# Substitutions in a minibinder against Imm6

The target is the immunity protein Imm6 from Thermoactinomyces.

Target sequence: MKWYKKVKMDAKAAYYLALSEKILNNLTPYNDWYQIVKETMDLCWMWVEEKKVSGCDLYMEVDDEDEGLFVIGIIETDPFQGDLQAESAFWCVFDAVCYTIWSGFKFDKMENELPQPIESINDEMIDHRFMEEIRKVNGYQEEWAERLKEYLLKNYPPDSDKKIQREELLNLIA

Starting binder sequence: SLEHMSLSLLRAYKIFTEHLIQKVQGKIAASSDGDERARNQRKLKFFTKVLNATEYEIAKKLQ

Predicted structure:
């Protein structure tokens, strides 16, 4: 059975967010986009750690057609100026954020109200797509993913009541 | 760059672009302000170009 079937949902969101943080420096040359990405990831961590925002709140933040995360990804403006490392890093963040939003709707038992752009999200699709992109990023270490998975399998099975913390995961891949 | 994106990512990109088109079309239909309508018509034109490029890249990968 695949690892993501054996780990609670918010811990899986934290896994993708933590890995995204390790490669986020690829976006620092693109300061305006970097700031939007950081703010969005911070909101995702607020959901993961404390449930201080809802999946719906997160969706409304990213679905702004002028300044939302979803618009940054539209490529005819070429926000990363052909920098494929930044593009892959961005798509990792994109997948982590979408999984977190989807998880937030499921957590609130609002699956019937999933916005169309994220209706088809599932564990297998996100894991495949995220891992395909992060492996393109220079400096990514496969051992980071293996350490996080091993830790989460042991400490955050689906029935766990434990509250996962950002620093808990980041310390494992420091 | 659309041409380096995986088929899975291009399909997601198409869905998000279609969503943005629908959102902007709704604003155009609801707007009584000429300046707002003109801004949204320009966005619609841009997002439509993005959708066409995305569909072209999807078709290339399915060859």
């Amino acid at each position: 059975m695949k690892w993501y079937k054996k780990v609670k949902m918010d811990a899986k969101a934290a896994y993708y967010l933590a890995l995204s943080e390790k490669i986020l420096n690829n976006l620092t040359p693109y300061n305006d986009w970097y700031q939007i990405v950081k703010e969005t990831m911070d909101l995702c961590w607020m959901w993961v750690e404390e449930k201080k925002v809802s999946g719906c709140d997160l969706y409304m933040e990213v679905d702004d057609e002028d300044e939302g995360l979803f618009v940054i990804g539209i490529i005819e403006t070429d926000p990363f100026q052909g920098d494929l490392q930044a593009e892959s890093a961005f798509w990792c963040v994109f997948d982590a954020v979408c999984y977190t939003i989807w998880s937030g709707f499921k957590f609130d038992k609002m699956e019937n109200e999933l916005p169309q752009p994220i209706e088809s999200i599932n564990d297998e699709m996100i894991d495949h797509r995220f891992m395909e992109e992060i492996r393109k990023v220079n400096g990514y270490q496969e051992e980071w993913a293996e350490r996080l998975k091993e830790y989460l399998l042991k400490n955050y099975p689906p029935d766990s009541d434990k509250k996962i913390q950002r620093e808990e995961l980041l310390n494992l891949i420091a | 760059s659309l041409e380096h994106m995986s088929l899975s990512l291009l399909r997601a990109y198409k869905i998000f672009t279609e969503h943005l088109i629908q959102k902007v079309q709704g604003k155009i239909a609801a707007s009584s302000d000429g300046d707002e309508r003109a801004r949204n018509q320009r966005k619609l034109k841009f997002f439509t170009k993005v959708l066409n490029a995305t569909e072209y890249e999807i078709a290339k990968k399915l060859q």

All structures and binding effects described here are predicted by computation, and none has been measured at the bench.

## Ser1Gly and Lys49Asp

In the starting binder, our first template, Ser1 hydrogen-bonds through its backbone to target Glu87, while Lys49 in helix 2 makes no lasting target contact. The mutant scores about level with the template and is not kept. Gly1 retains the bond, which needs no side chain, and Asp49 stays off the target. Binder Lys23 loses its packing against target Glu65.

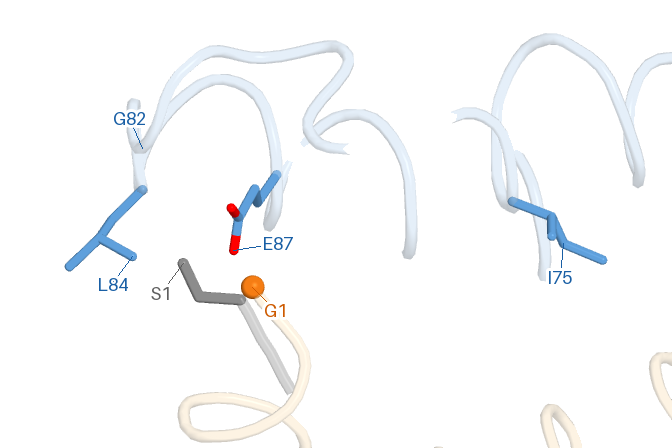
Ser1Gly near target Leu84 and Glu87, with the old side chain gray, the new one orange and target residues blue. Throughout, dashed lines are the polar contacts of just the one model drawn; the text goes by what most predictions agree on, which may be fewer bonds.

## Ile15Tyr, His19Tyr and Lys27Arg

On binder helix 1, Ile15 and His19 rest against target Pro117. His19 also hydrogen-bonds to target Tyr59 and Asp63, and Lys27 forms a salt bridge with target Glu65. The combination is computed to be strongly unfavorable and is dropped. No reliable binding mode emerges. The tyrosines may crowd the surface around the proline, but no substitution is tested alone.

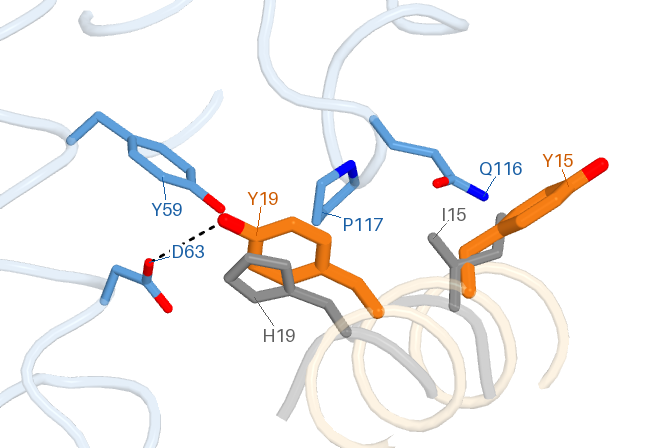
His19Tyr and Ile15Tyr with target Tyr59, Asp63, Gln116 and Pro117.

## His19Val, Phe46Leu and Val50Asn

Binder His19 contacts target Tyr59, Asp63 and Pro117. In helix 2, Phe46 lies against target Ile74, Glu76 and Thr77, and Val50 against Ile74. This mutant scores above the template and replaces it.

Val19 gives up the histidine's hydrogen bonds but keeps target Pro117, Leu46 meets target Ile75, and Asn50 stays on Ile74. Binder Phe16, Thr17 and Val24 gain contacts with target Cys98, Ile74 and Glu65, respectively. Smaller side chains at 19 and 46 may let helix 1 settle closer, though the credit belongs to the whole set.

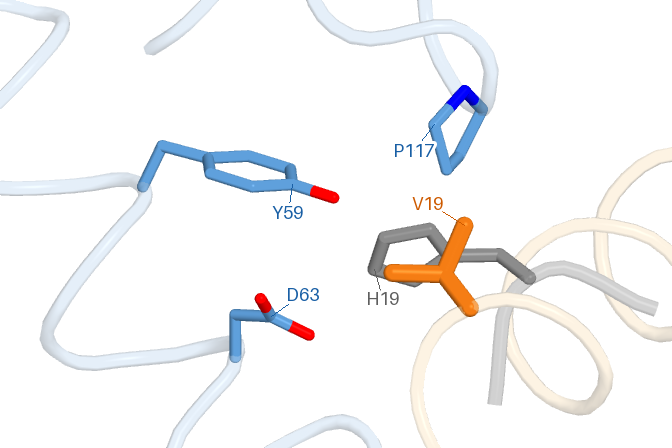
His19Val beside target Tyr59, Asp63 and Pro117.

## Leu9Lys, Phe16Leu and Leu20Ser

Along helix 1, Leu9 touches target Trp91, Phe94 and Arg129. Phe16 sits among target Phe70, Phe94, Cys98, Pro117 and Ile118, and Leu20 lies against target Asp63 and Glu65. The mutant falls far below the template, which stays. It cannot be placed reliably, plausibly because it brings a charge to an aromatic patch while stripping nonpolar surface from the helix.

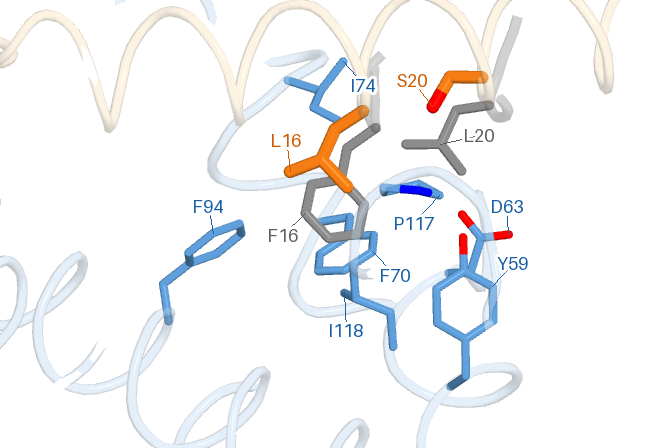
Phe16Leu and Leu20Ser with target Asp63, Phe70, Phe94 and Pro117.

## Ser1Gly, Lys43Ile and Leu46Phe

The template's Ser1 backbone bonds to target Glu87, its Lys43 pairs with target Asp66, and its Leu46 touches target Ile75. Together the substitutions are computed to be highly unfavorable, and none is kept. The predicted complex is too uncertain to read. Gly1 and Phe46 both appear in earlier designs with defined interfaces, so removing the Lys43 salt bridge is the likeliest cause.

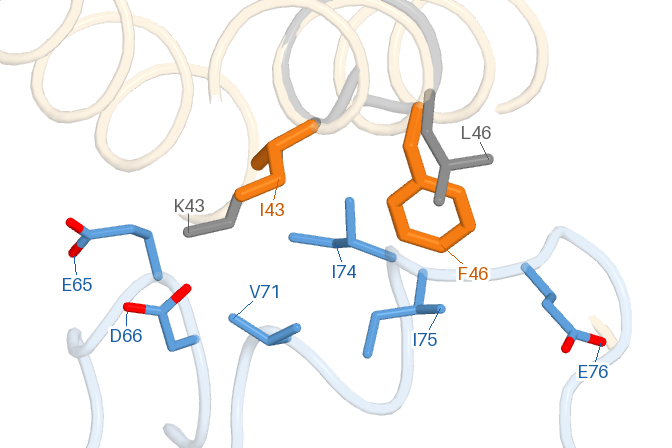
Leu46Phe and Lys43Ile, overlaid on the template's pose, near target Asp66, Ile74 and Ile75.

## Leu20Asn

Binder Leu20 rests against target Asp63 and Glu65. Asparagine here scores below the template, so leucine stays. Asn20 hydrogen-bonds to target Asp63, but binder Lys23 loses its salt bridge to target Glu65, and binder Tyr13 loses contact with target Gly73. The new bond apparently does not repay the lost packing and the disturbance along the helix.

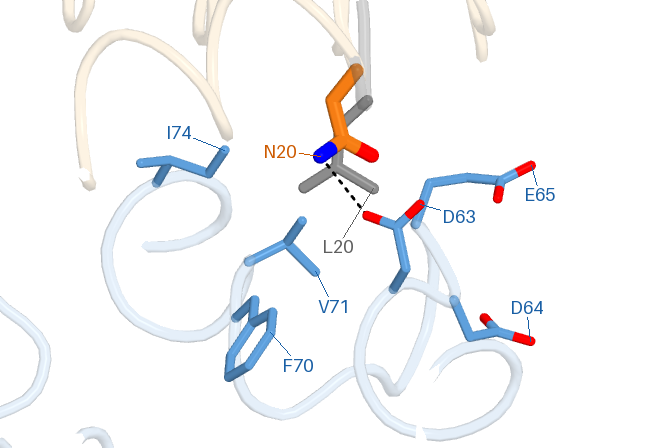
Leu20Asn among target Asp63, Glu65, Phe70 and Val71.

## Ser1Arg, His4Asp and Ser8Trp

Near the binder's N-terminus, Ser1 bonds to target Glu87, His4 leans on target Leu84, and Ser8 hydrogen-bonds to target Arg129. The result is a score far below the template, and the mutant is set aside. There is no dependable model of its contacts. Tryptophan may be too bulky to replace the serine, and aspartate may suit the leucine surface poorly.

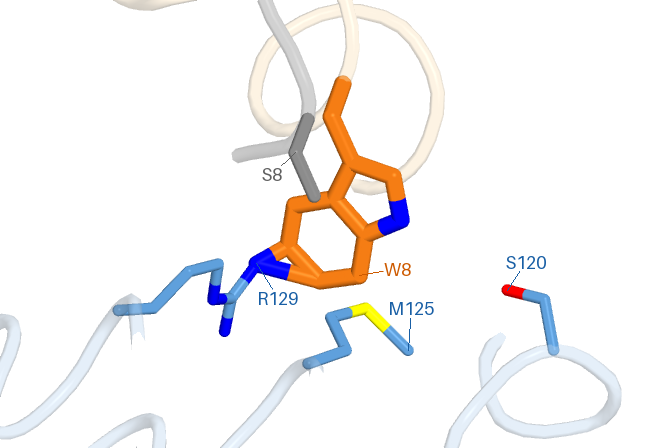
Ser8Trp with target Ser120, Met125 and Arg129.

## Leu20Met and Asn50Tyr

Binder Leu20 contacts target Asp63 and Glu65, and binder Asn50 contacts target Ile74. This pair is computed to be very unfavorable, leaving the template unchanged.

Met20 keeps the leucine's partners, while Tyr50 touches target Ile74 and Ile75 and hydrogen-bonds to the Ile75 backbone and Thr77. Binder Val24 loses target Glu65, but the contacts do not explain so large a drop.

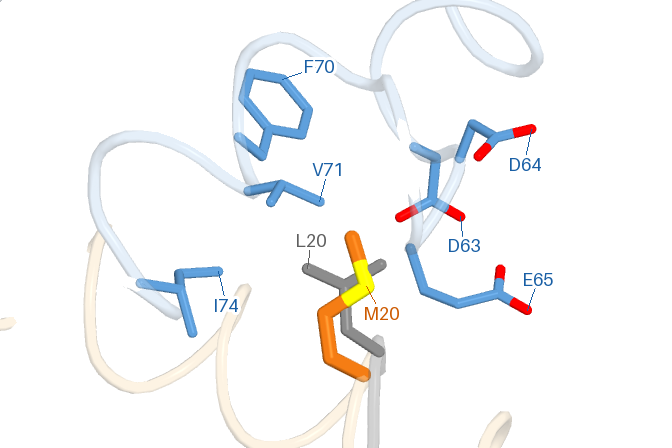
Leu20Met near target Asp63, Glu65, Phe70 and Ile74.

## Ser1Gly and Ala12Ser

Binder Ser1 has its backbone bond to target Glu87, and Ala12 in helix 1 only grazes target Arg129. The mutant is computed to be favorable and becomes the template.

Gly1 keeps the backbone bond, and Ser12 now hydrogen-bonds to target Arg129, although binder Leu46 eases away from target Ile75. The new hydroxyl is the likelier source of the gain, since position 1 makes the same contact as before, but it is not tested separately.

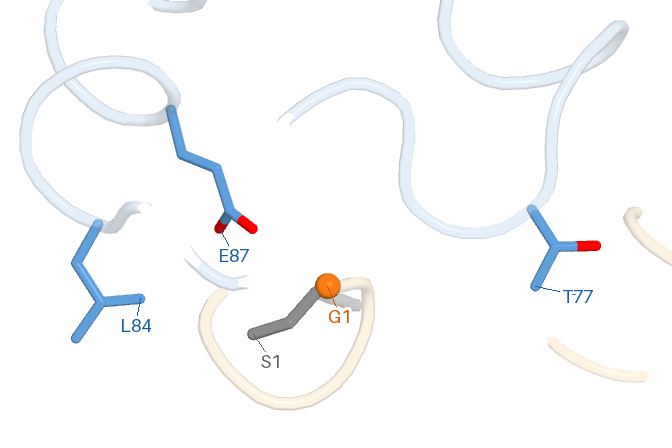
Ser1Gly with target Thr77, Leu84 and Glu87.

## Ser6Asn and Leu9Phe

Ser6, in the binder's opening loop, brushes target Arg129, and Leu9 nestles against target Trp91, Phe94 and Arg129. The double mutant scores below the template and is not kept. Asn6 hydrogen-bonds to target Glu132, and Phe9 adds target Asp95 and Glu133 to the leucine's partners. A nonpolar ring beside those carboxylates may be costly, though Asn6 could also be responsible.

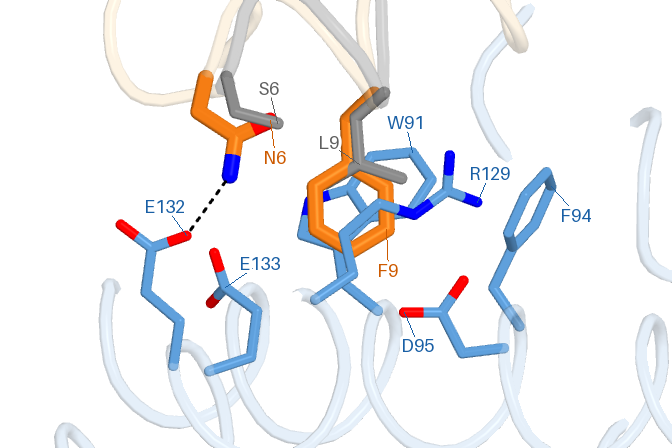
Leu9Phe and Ser6Asn with target Trp91, Asp95, Arg129, Glu132 and Glu133.

## Leu46Val

Binder Leu46 now makes only glancing contact with target Ile74 and Ile75. Valine is computed to be about neutral, and the template keeps leucine. Val46 does rest against target Ile75, which suggests that this contact is worth little by itself.

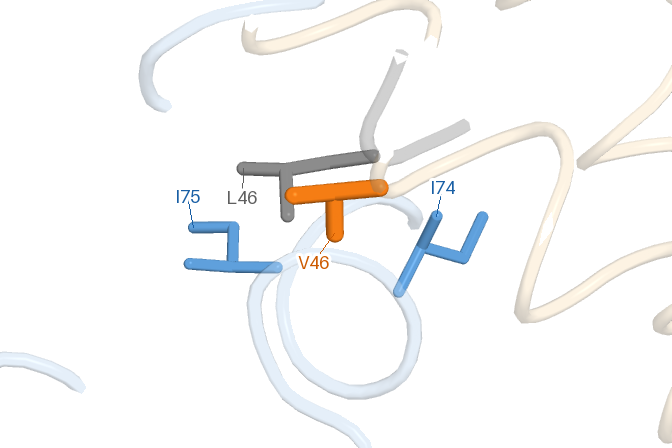
Leu46Val beside target Ile74 and Ile75.

## Lys23Thr and Leu46Ser

Lys23 in helix 1 forms salt bridges with target Asp63 and Glu65 and hydrogen-bonds to the Asp63 backbone. Binder Leu46 skims target Ile74 and Ile75. With both replaced, the design scores far below the template and is discarded. It finds no well-defined position on Imm6. Threonine has neither the reach nor the charge to engage the acidic patch as lysine does, which probably matters more than the change at 46.

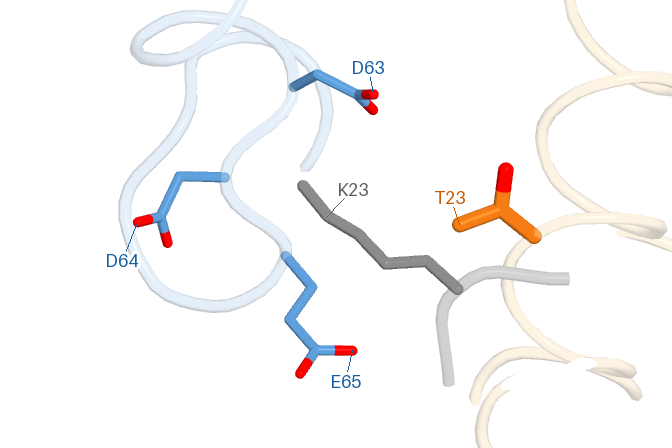
Lys23Thr facing target Asp63, Asp64 and Glu65.

## Ile15Ala and Val19Leu

Binder Ile15 covers target Gln116 and Pro117, and binder Val19 meets the same proline. These substitutions are computed to be strongly unfavorable and are not carried forward.

Ala15 retains only the proline, while Leu19 leaves it and hardly reaches target Tyr59 and Asp63. Binder Lys23 also loses its salt bridge to target Glu65. The longer leucine may fit poorly where valine sat, with the smaller alanine possibly adding to the loss.

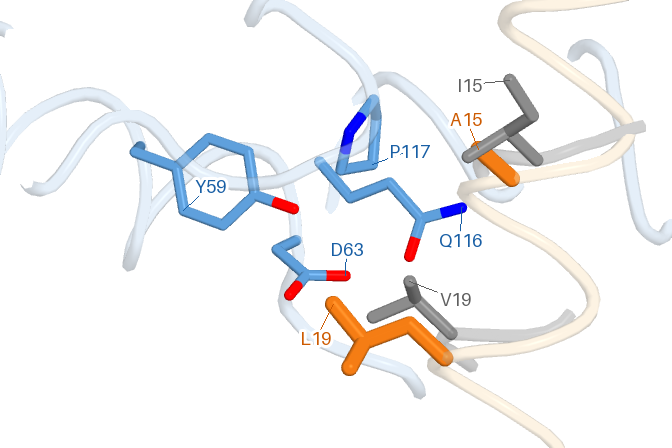
Val19Leu and Ile15Ala with target Tyr59, Asp63, Gln116 and Pro117.

## Tyr13Val

Tyr13 in helix 1 hydrogen-bonds to the backbone of target Gly73 and Ile74 and lies against both, as well as Trp91. The mutant scores far above the template and takes its place.

Val13 lacks those hydrogen bonds and touches target Phe70 and Trp91. Binder Phe16 now also reaches target Tyr59 and Val62, and Leu46 regains target Ile75. The bulky tyrosine may have been propping the helix away from its best fit, so that a compact nonpolar residue lets Phe16 seat more fully.

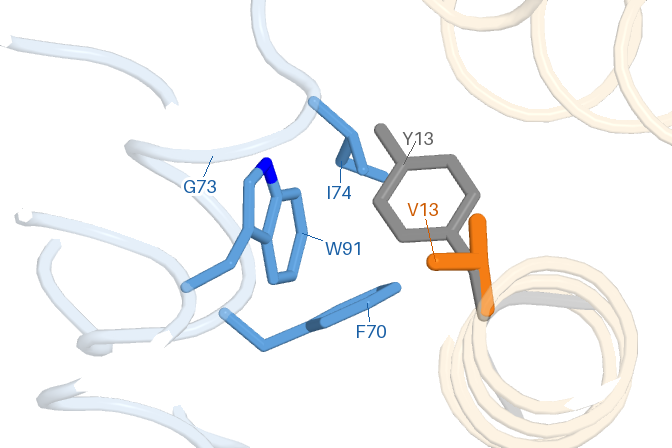
Tyr13Val among target Phe70, Gly73, Ile74 and Trp91.

## Leu9Tyr

Binder Leu9 sits against target Trp91, Phe94 and Arg129. Tyrosine leaves the score essentially unchanged and is not adopted.

Tyr9 gives up target Phe94, adds Asp95 and Glu133, and hydrogen-bonds to Asp95. Binder Leu2 gains target Ile75, Val13 loses target Phe70, and Phe16 trades target Tyr59 and Val62 for Gly73 and Trp91. Gains and losses appear to cancel. The hydroxyl may suit the acidic neighbors better than the bare ring of Phe9.

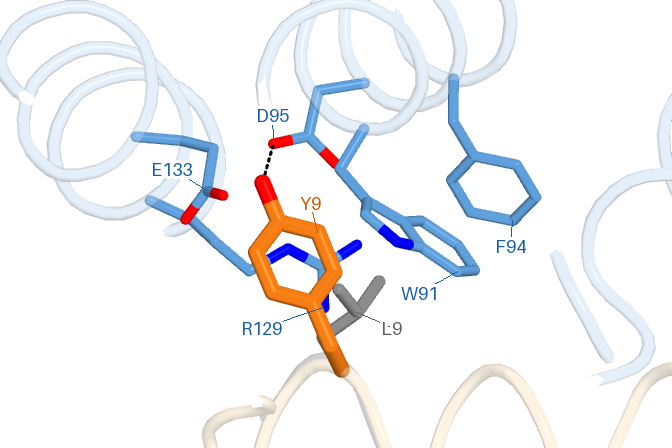
Leu9Tyr with target Trp91, Phe94, Asp95, Arg129 and Glu133.

## Phe16Tyr

Binder Phe16 is surrounded by target Tyr59, Val62, Phe70, Phe94, Cys98 and Pro117. Adding a hydroxyl is computed to be unfavorable, so phenylalanine stays. Tyr16 loses target Tyr59, Val62 and Cys98. Both it and binder Thr17 pick up target Ile74, while Val13 loses target Phe70. This largely nonpolar pocket probably cannot take the hydroxyl without displacing the ring.

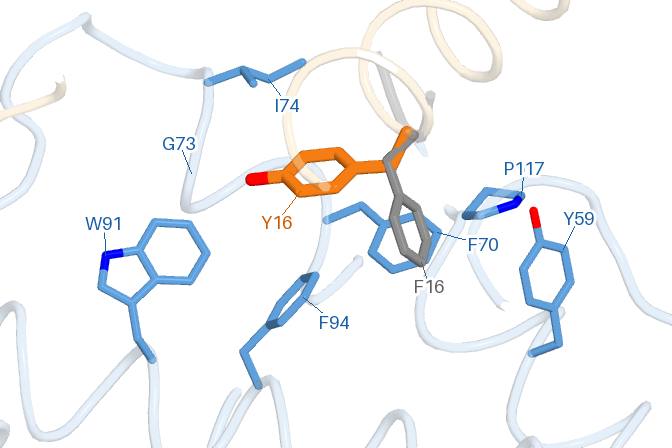
Phe16Tyr among target Tyr59, Phe70, Ile74, Phe94 and Pro117.

## Thr17Leu

Thr17 in helix 1 is only just in touch with target Phe70 and Ile74. The leucine mutant scores below the template and is dropped. Leu17 merely brushes target Ile74. Binder Val13 shifts from target Phe70 to Ile74, Phe16 loses target Val62, and Leu20 loses target Asp63, although Asn50 gains target Glu76. The extra bulk seems to unsettle its neighbors while contributing little itself.

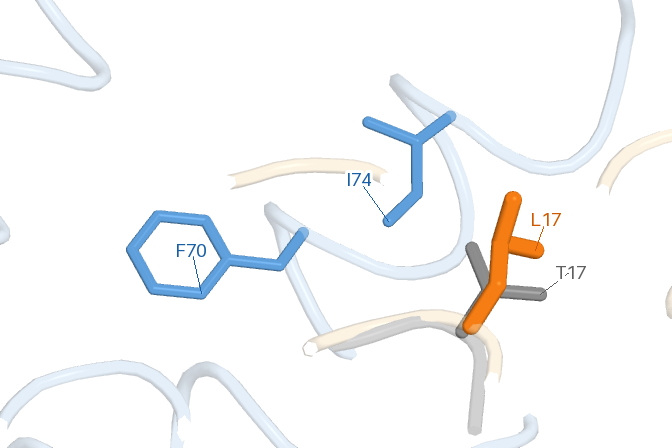
Thr17Leu beside target Phe70 and Ile74.

## Ile15Ala and Leu46Tyr

Binder Ile15 contacts target Gln116 and Pro117, and Leu46 contacts target Ile75. The mutant scores on a par with the template, which is retained.

Ala15 keeps only the proline. Tyr46 lies along target Ile75 and Glu76 and hydrogen-bonds to the backbone from Ile74 to Glu76. Binder Phe47 gains target Val71, while Asn50 loses a hydrogen bond to the target Ile74 backbone. Either both substitutions are tolerated or they offset each other.

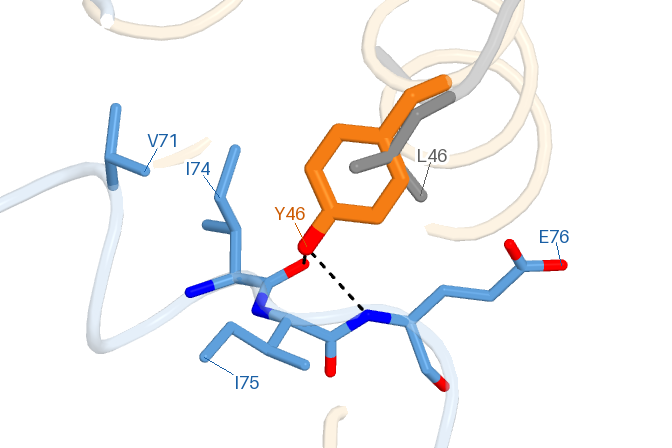
Leu46Tyr with target Val71, Ile74, Ile75 and Glu76.

## What Imm6 wants from a binder

The best design of the series carries Ser1Gly, Ala12Ser, Tyr13Val, His19Val, Phe46Leu and Val50Asn. It scores far above the start, and its interface is predicted with confidence.

Final sequence: GLEHMSLSLLRSVKIFTEVLIQKVQGKIAASSDGDERARNQRKLKLFTKNLNATEYEIAKKLQ

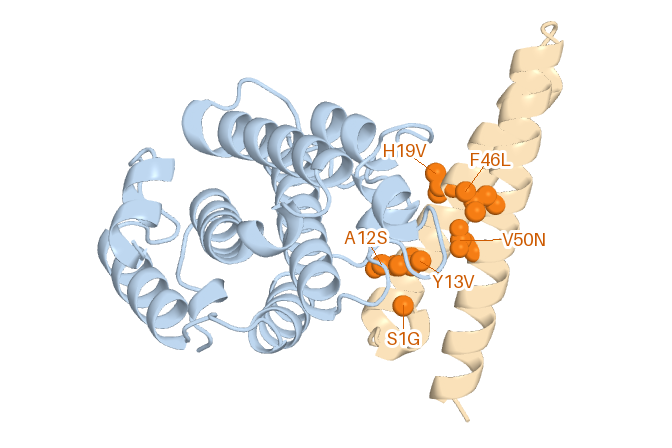
The whole final complex, with Imm6 pale blue, the binder pale orange and side chains that differ from the start as orange spheres.

The predictions favor a nonpolar face on binder helix 1, centered on Phe16 in the pocket around target Phe70 and Phe94. They favor compact neighbors, most clearly Val13 and probably Val19 against target Pro117. Leucine suits position 20, and either leucine or tyrosine serves at 9, beside target Trp91.

Around this core, the favored design matches the target's charges. Binder Ser8 and Ser12 hydrogen-bond to target Arg129, while Lys23, Lys27 and Lys43 engage the acidic stretch of target Asp63, Glu65 and Asp66. Support for these positions comes only from combined substitutions. Helix 2 covers target Ile74 and Ile75 with Leu46, Phe47 and Asn50, and position 46 looks permissive.

The predictions argue against a hydroxyl on the ring at 16, asparagine at 20, and bulky residues such as tyrosine at 13 or leucine at 17. Less directly, they argue against enlarging Val19 or removing Lys23 or Lys43. Added hydrogen bonds often bring no computed benefit here, and they appear most useful when the packing of helix 1 stays intact.